Engineer: The target is TnpV protein from Eubacteriales, possibly a single domain of it: MSYLITYTNVNGYLIPNLTFKSGEQMEQLGKYGFLRRDYLKNHKNSLYQVMLLQDTIGGHLLEVDKVARAREEVILKQLEEKEPLSDKEADQMAWVRAANQHRAIAEEIILRELL

The starting design is a 64-residue minibinder: STEEEIEYVASVYRKTKREYERFIAETPPGAPGAEEIRRRFEDKLERLRRILSELVERLEEENQ

The predicted pose of the binder on its target:
Amino acid sequence: MSYLITYTNVNGYLIPNLTFKSGEQMEQLGKYGFLRRDYLKNHKNSLYQVMLLQDTIGGHLLEVDKVARAREEVILKQLEEKEPLSDKEADQMAWVRAANQHRAIAEEIILRELL
Amino acid sequence: STEEEIEYVASVYRKTKREYERFIAETPPGAPGAEEIRRRFEDKLERLRRILSELVERLEEENQ
């Protein structure tokens, strides 16, 4: 992610556009985006502060969130192939427990790959 | 590595410094909003210098 400054002509003057796109971008984050943010804040704080100053943190977190969600979908599909979820109508609680187990496994894998 | 972090932050500092110098050269001192933009540039450069100082101190500790 690179830093870009654009300029707007206001009454004959070139004024840098100093908007902070990261604010709006961060409102769109899912759980993996927030986990990545917390990792940077706690373990790579210098990088985090520079990304804030460059207004690149929002884009970075959205990209991580997007990639993580795509990876989660793949992992969940693979888990379903190896351990198909049972008939939900036959035993709804068993279905819920198995589905939650699959999600927990996927999250563990994604956290390991993101870090 | 700490050295890679220093190089990255230093490159951001140099780029920001060039952008500030360009803004000063192209913007009259009394232009609307110019003082706020100058203040934001100076604040950013100061924060980058502080981050660099902390990184250099960390590198020196690592090399003891």

Where does it sit?

Analyst: Its two helices and connecting loop cover a largely hydrophobic site. The target offers a helical patch, including Ser46, Leu47, Val50, Leu53 and Gln54, and a strand-and-loop patch, including Ile5, Tyr13, Ile15, Pro16 and Leu18. All structures and binding effects here are computed from modelled interfaces, not measured.

Engineer: True or false: Tyr8Phe + Ile37Val + Asp43Tyr in the binder weakens predicted binding.

Analyst: False, it strengthens it, and this design becomes the incumbent, the basis for further substitutions. In the first helix, Phe8 keeps tyrosine's contacts with target Leu47 and Val50. In the second, Val37 retains target Pro16 and Leu18 but loses Ile15, while Tyr43 brushes target Leu53. Binder Arg47 gains a hydrogen bond to target Gln49, and binder Lys44 loses one to target Gln54. Shedding polar groups beside hydrophobic surface may help, but no substitution is isolated.

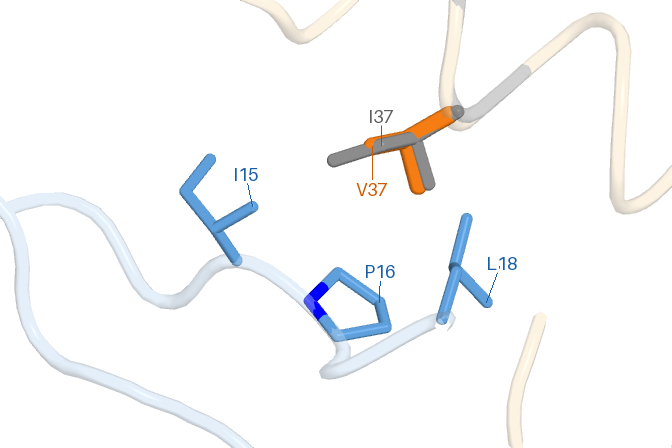
Binder Ile37Val beside target Ile15, Pro16 and Leu18, with the old side chain gray, the new one orange and target residues blue. These views use one predicted model apiece and draw its polar contacts as dashes; only those that persist from model to model count as bonds in the text.

Engineer: Does the Glu19Val + Thr27Val + Lys44Ile variant hold the target more tightly?

Analyst: Seemingly not; its predicted grip loosens. Val19 keeps glutamate's contact with target Ile5, loop residue Val27 settles against target Tyr13 and Ile15, and Ile44 only grazes target Leu53. However, binder Ala31 and Pro32 leave Tyr13, and binder Glu5 loses its salt bridge to target Lys44, perhaps outweighing the new packing.

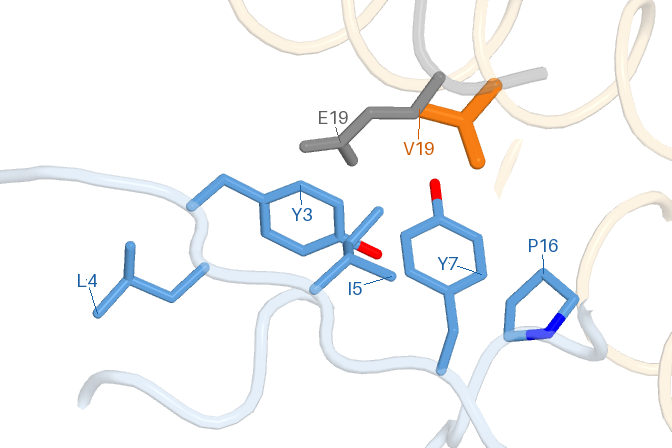
Binder Glu19Val with target Tyr3, Ile5 and Pro16.

Engineer: If the Glu19Val + Arg22Phe variant were made, would it lose grip?

Analyst: Yes, its grip is expected to loosen. Val19 again meets target Ile5, but Phe22, like the arginine, finds no lasting partner, so the added hydrophobic surface seems wasted. Binder Pro32 also leaves target Tyr13.

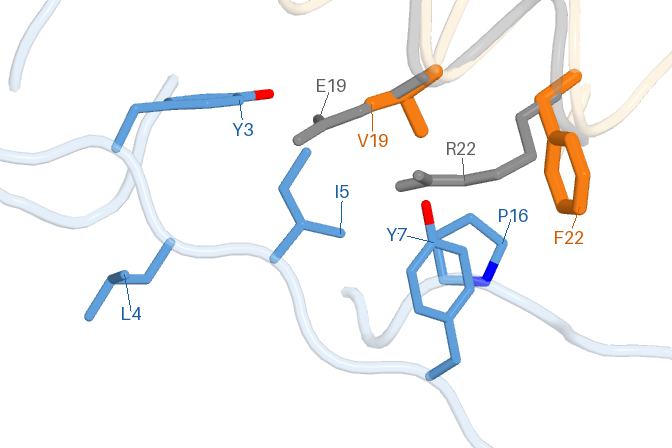
Binder Glu19Val + Arg22Phe with target Ile5, Tyr7 and Pro16.

Engineer: Tell me whether Glu5Gln + Glu26Ile + Arg40Tyr + Leu55Lys binds better or worse than the incumbent.

Analyst: Neither; predicted binding is about equal, so the incumbent stays. Ile26 newly reaches target Tyr7 and Leu14, Tyr40 takes over arginine's contact with target Leu18, and binder Lys44 regains its hydrogen bond to target Gln54. Against that, neutral Gln5 gives up the salt bridge, Lys55 scarcely reaches target Ser46, and binder Val9 and Ile51 lose some packing. Gains and losses may cancel.

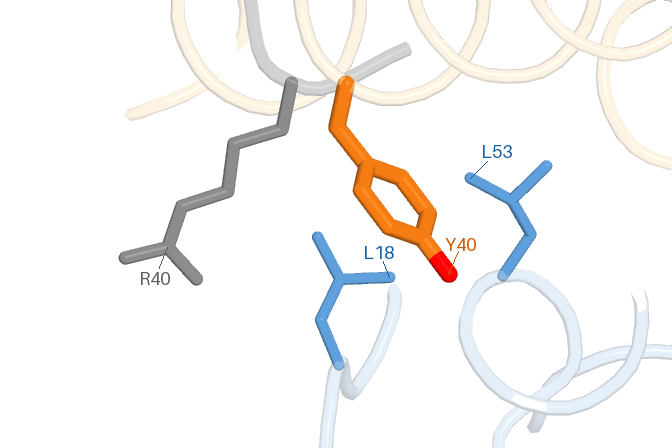
Binder Arg40Tyr with target Leu18 and Leu53.

Engineer: Is Arg22Glu + Phe23Asn + Glu26Met + Val37Ile likely to make the binder stickier?

Analyst: No, it is predicted to be less sticky. Phe23 rests on target Pro16, whereas small, polar Asn23 merely skims target Tyr7, a plausible cost. Ile37 keeps Pro16 but loses target Leu18. Positions 22 and 26 make no stable contact before or after.

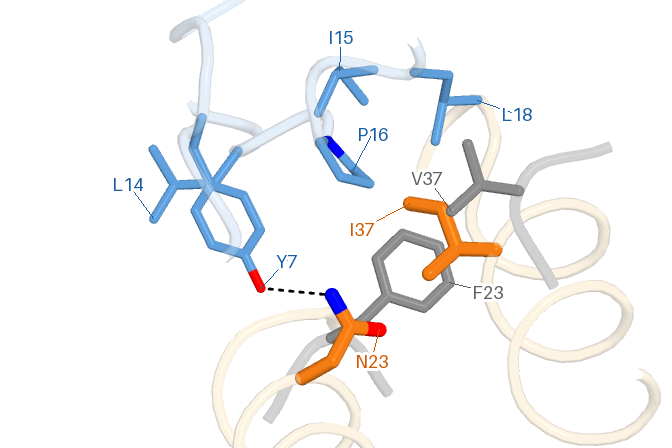
Binder Val37Ile + Phe23Asn with target Tyr7, Pro16 and Leu18.

Engineer: True or false: Glu5Leu + Phe41Met weakens binding.

Analyst: True, the predicted loss is large, and no reliable complex emerges. Leucine cannot replace Glu5's salt bridge to target Lys44, though an earlier design tolerates losing it. Phe41 only lightly touches target Pro16, so its ring might matter more for supporting the binder's fold.

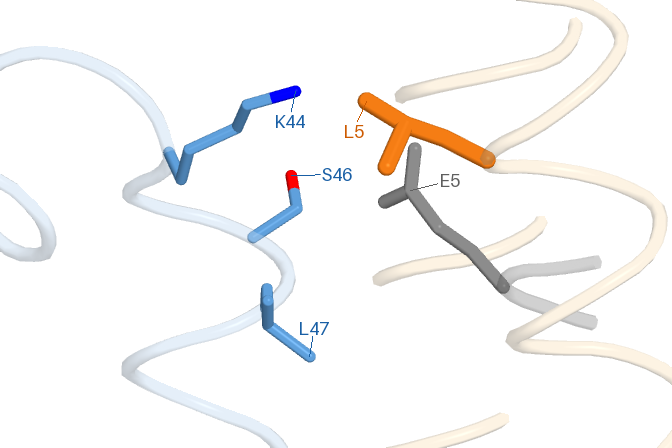
Binder Glu5Leu with target Lys44, Ser46 and Leu47.

Engineer: Does Glu19Met + Arg22Trp + Val37Ser + Arg40Trp hold on more tightly?

Analyst: Seemingly not; the modelled grip loosens and the binder shifts. Met19 loses target Ile5, Trp22 finds no partner, and Ser37 gives up target Pro16 and Leu18, although Trp40 keeps Leu18. Binder Ala31 and Pro32 also leave target Tyr13. Serine is probably too small and polar for valine's spot.

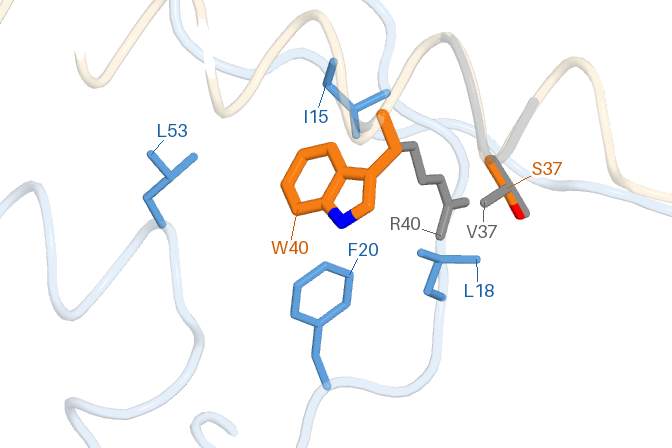
Binder Val37Ser + Arg40Trp near target Ile15, Leu18 and Leu53, with the old binder laid onto the new pose.

Engineer: Would a Phe23Leu + Glu36Gln + Lys44Ile variant lose grip?

Analyst: Yes, the prediction is far weaker, with no dependable placement. In the incumbent, Phe23 lies on target Pro16, Glu36 has no steady partner, and binder Lys44 grazes target Leu53 and Gln54. Isoleucine cannot hydrogen-bond to Gln54 through its side chain, but these contacts don't explain so large a drop.

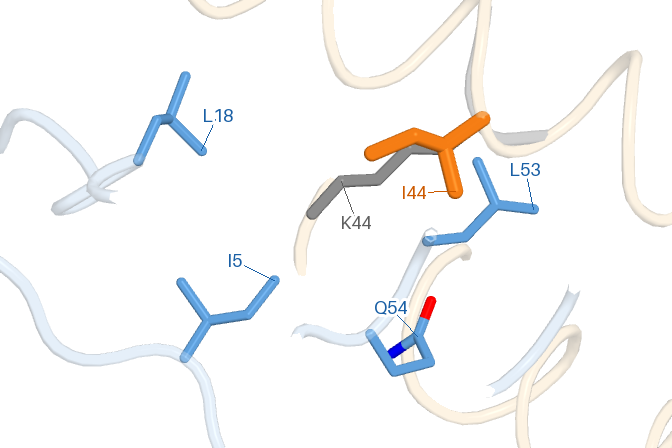
Binder Lys44Ile near target Leu53 and Gln54, with the variant laid onto the earlier design's pose.

Engineer: Tell me whether Glu19Lys + Arg40Glu + Tyr43His + Ile51Ala binds better or worse.

Analyst: Far worse in the prediction, which leaves the binder's position uncertain. Charges reverse beside target Ile5 and Leu18, and a more polar ring replaces the one near target Leu53. Alanine probably cannot fill Ile51's place against target Ser46 and Val50, though any of these could contribute.

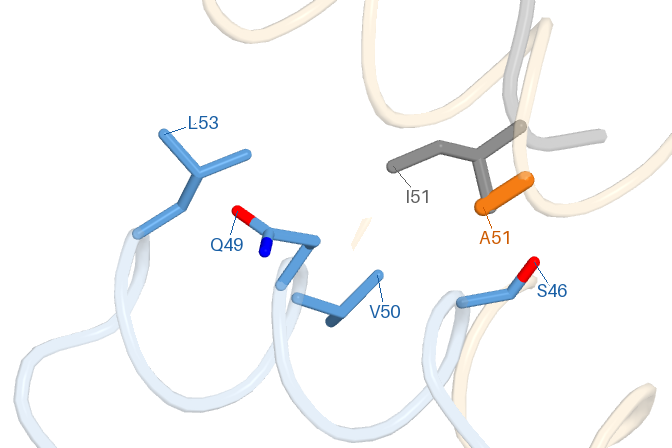
Binder Ile51Ala with target Ser46, Val50 and Leu53.

Engineer: Is Glu19Val + Thr27Lys likely to be stickier?

Analyst: No, the computed binding is weaker. Val19 misses target Ile5 here, and Lys27 loses threonine's light touch on target Leu14 and Ile15. The binder's Glu5 salt bridge and Ala31 contact with target Tyr13 also go. A long, charged side chain may suit this hydrophobic strand poorly.

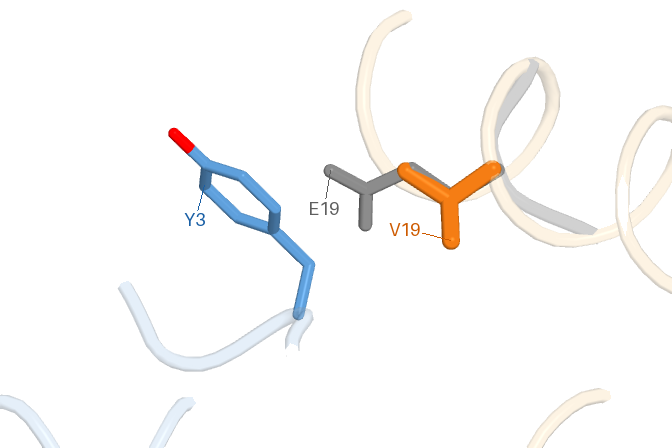
Binder Glu19Val with target Tyr3, the old binder laid onto the new pose.

Engineer: True or false: Phe8Leu + Arg47Thr + Leu48Ala weakens binding.

Analyst: True, it is predicted to be much weaker, with no trustworthy binding arrangement. All three side chains shrink where the incumbent covers the target helix: Phe8 on Leu47 and Val50, Arg47 on Gln49 and Leu53, and Leu48 on Val50 and Leu53. Together they probably leave that surface underfilled.

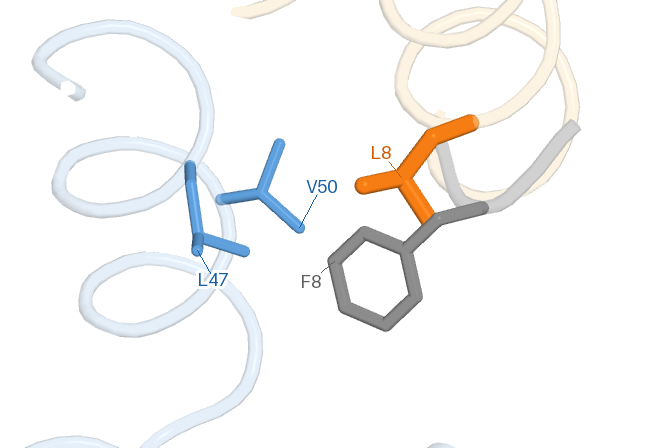
Binder Phe8Leu with target Leu47 and Val50.

Engineer: Does the Glu26Arg + Leu55Ala variant hold on more tightly?

Analyst: Seemingly not; its modelled grip stays similar, and the incumbent remains. Position 26 still lacks a partner, and Ala55 keeps only a trace of leucine's contact with target Ser46. Binder Glu5 trades its salt bridge for a hydrogen bond to Ser46's backbone, while binder Val12 and Leu48 lose some packing. Leu55 appears dispensable.

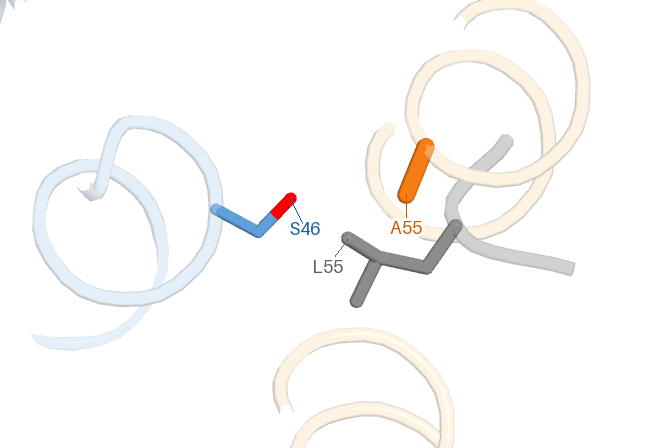
Binder Leu55Ala with target Ser46.

Engineer: Would Phe8Trp + Val9Tyr + Glu19Leu + Arg40Met lose grip?

Analyst: Yes, a sharp loss is expected, and the complex cannot be modelled with confidence. Phe8 and Val9 already share target Val50, so enlarging both may crowd it. The substitutions facing target Ile5 and Leu18 could also contribute.

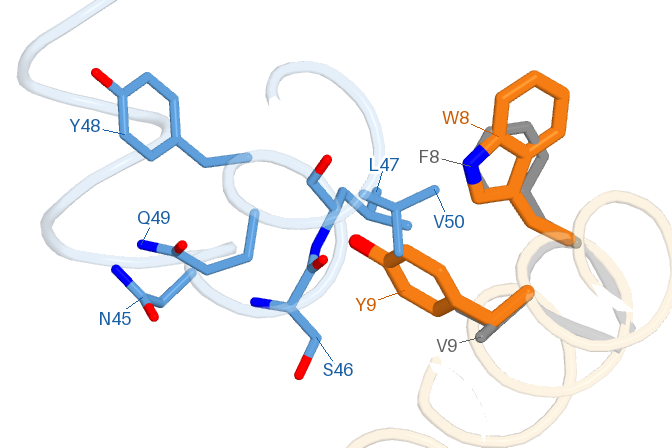
Binder Phe8Trp + Val9Tyr near target Leu47 and Val50, with the variant laid onto the earlier design's pose.

Engineer: Tell me whether Glu5Arg + Glu26Tyr + Pro28Gln + Phe41Lys binds better or worse.

Analyst: Much worse, by prediction, with no well-defined placement. Arg5 could repel its former partner, target Lys44. Gln28 removes a rigid loop proline resting on target Tyr13, and Lys41 puts charge where a ring borders target Pro16. Tyr26 replaces a residue without steady contacts. The individual effects cannot be separated.

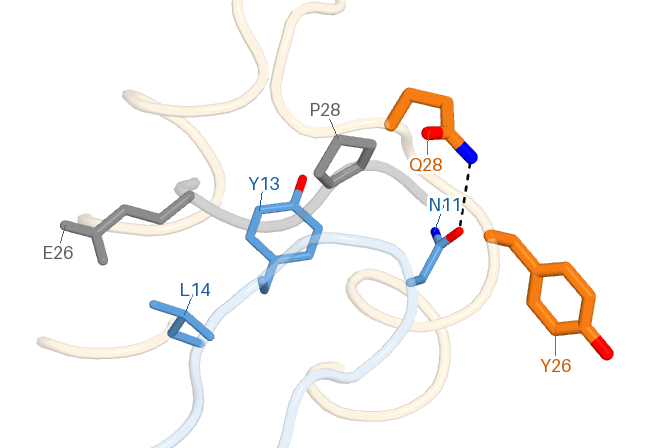
Binder Pro28Gln + Glu26Tyr with target Asn11, Tyr13 and Leu14.

Engineer: Is Lys15Gln + Leu48Ile likely to make it stickier?

Analyst: Yes, it is predicted to be stickier, and becomes the incumbent. Gln15 keeps lysine's contact with target Tyr3, without the charge. Ile48 only brushes target Leu53 and Gln54, where leucine sits against Val50 and Leu53. Binder Thr16 gains a hydrogen bond to Gln54, so a subtle repacking may be responsible.

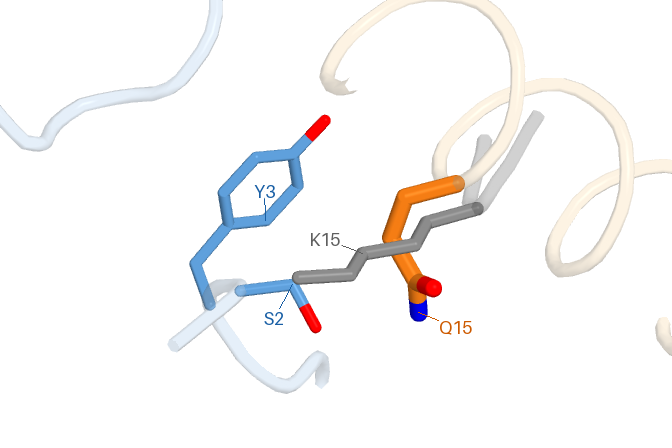
Binder Lys15Gln with target Ser2 and Tyr3.

Engineer: True or false: Glu19Val + Phe23Leu + Glu26Asn + Thr27Val weakens binding.

Analyst: False, predicted binding becomes far stronger, and all four are kept. Val19 reaches target Pro16 as well as Ile5. Val27 exchanges threonine's hydrogen bond to the target Leu14 backbone for packing against Tyr13 and Ile15, and binder Val37 also gains Ile15. Leu23 sits more lightly on Pro16 than phenylalanine, and Asn26 skims Tyr13. Val19, Leu23 and Val27 each appear in weaker designs too, so their fit to this hydrophobic patch seems to depend on the surrounding residues.

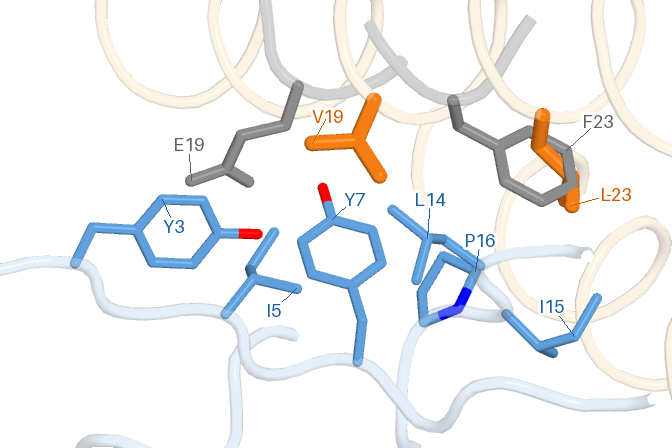
Binder Glu19Val + Phe23Leu with target Ile5, Ile15 and Pro16.

Engineer: Does the Phe8His + Arg47Gln variant hold on more tightly?

Analyst: Seemingly not; its computed grip loosens greatly. His8 keeps target Leu47 and reaches Met1 but abandons Val50, while Gln47 retains arginine's contact with target Leu53. Binder Glu5 also stops packing against target Lys44. The more polar ring is a plausible cause, though it is not isolated.

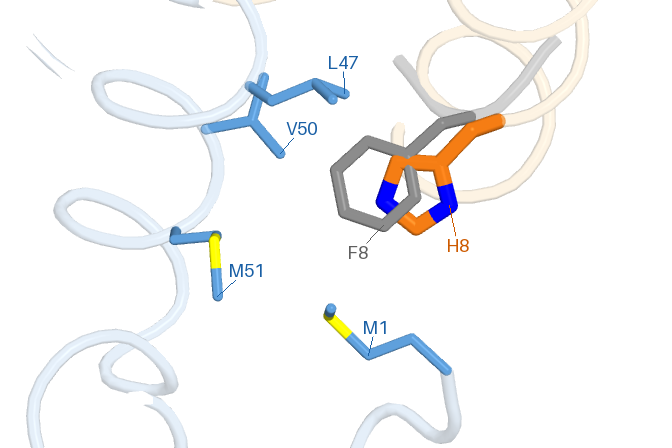
Binder Phe8His with target Met1, Leu47 and Val50.

Engineer: Which design is best overall?

Analyst: The one combining Tyr8Phe + Lys15Gln + Glu19Val + Phe23Leu + Glu26Asn + Thr27Val + Ile37Val + Asp43Tyr + Leu48Ile. Its interface is confidently modelled, and it is predicted to bind far better than the start.

Its sequence is: STEEEIEFVASVYRQTKRVYERLIANVPPGAPGAEEVRRRFEYKLERIRRILSELVERLEEENQ

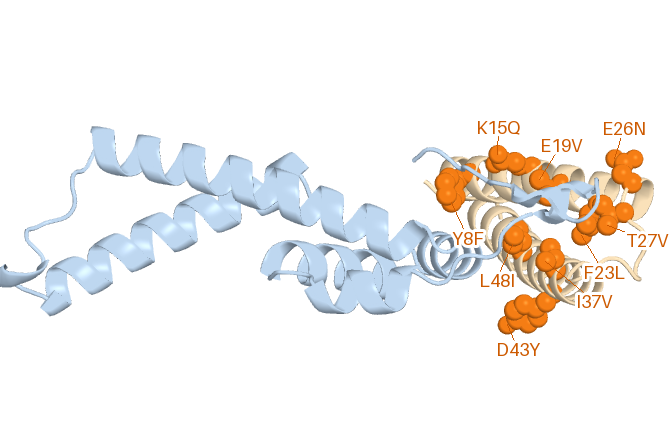
The whole final complex, target pale blue and binder pale orange, with side chains that differ from the start as orange spheres.

Engineer: What does this target want from a binder?

Analyst: The predictions favor closely fitted hydrophobic side chains on both patches. Binder Phe8, Val9, Val12 and Ile51 surround target Val50, while Tyr43 and Arg47 cover target Leu53. Compact Val19, Val27, Pro28 and Val37, with Phe41 and the long chain of Arg40, meet the target's surface from Ile5 to Leu18.

Polar partners complete the interface: binder Glu5 pairs with target Lys44, Gln15 with the target Tyr3 backbone, and Thr16 and binder Lys44 with target Gln54. Binder positions 26 and 55 appear tolerant.

The predictions disfavor designs that shrink several side chains over the target helix, enlarge binder positions 8 and 9 together, put polar residues at 23 or 37, replace Phe41 or the binder's Lys44, or add aromatic bulk at 22. Each of these trends comes from combined substitutions, so the role of any single position remains an inference.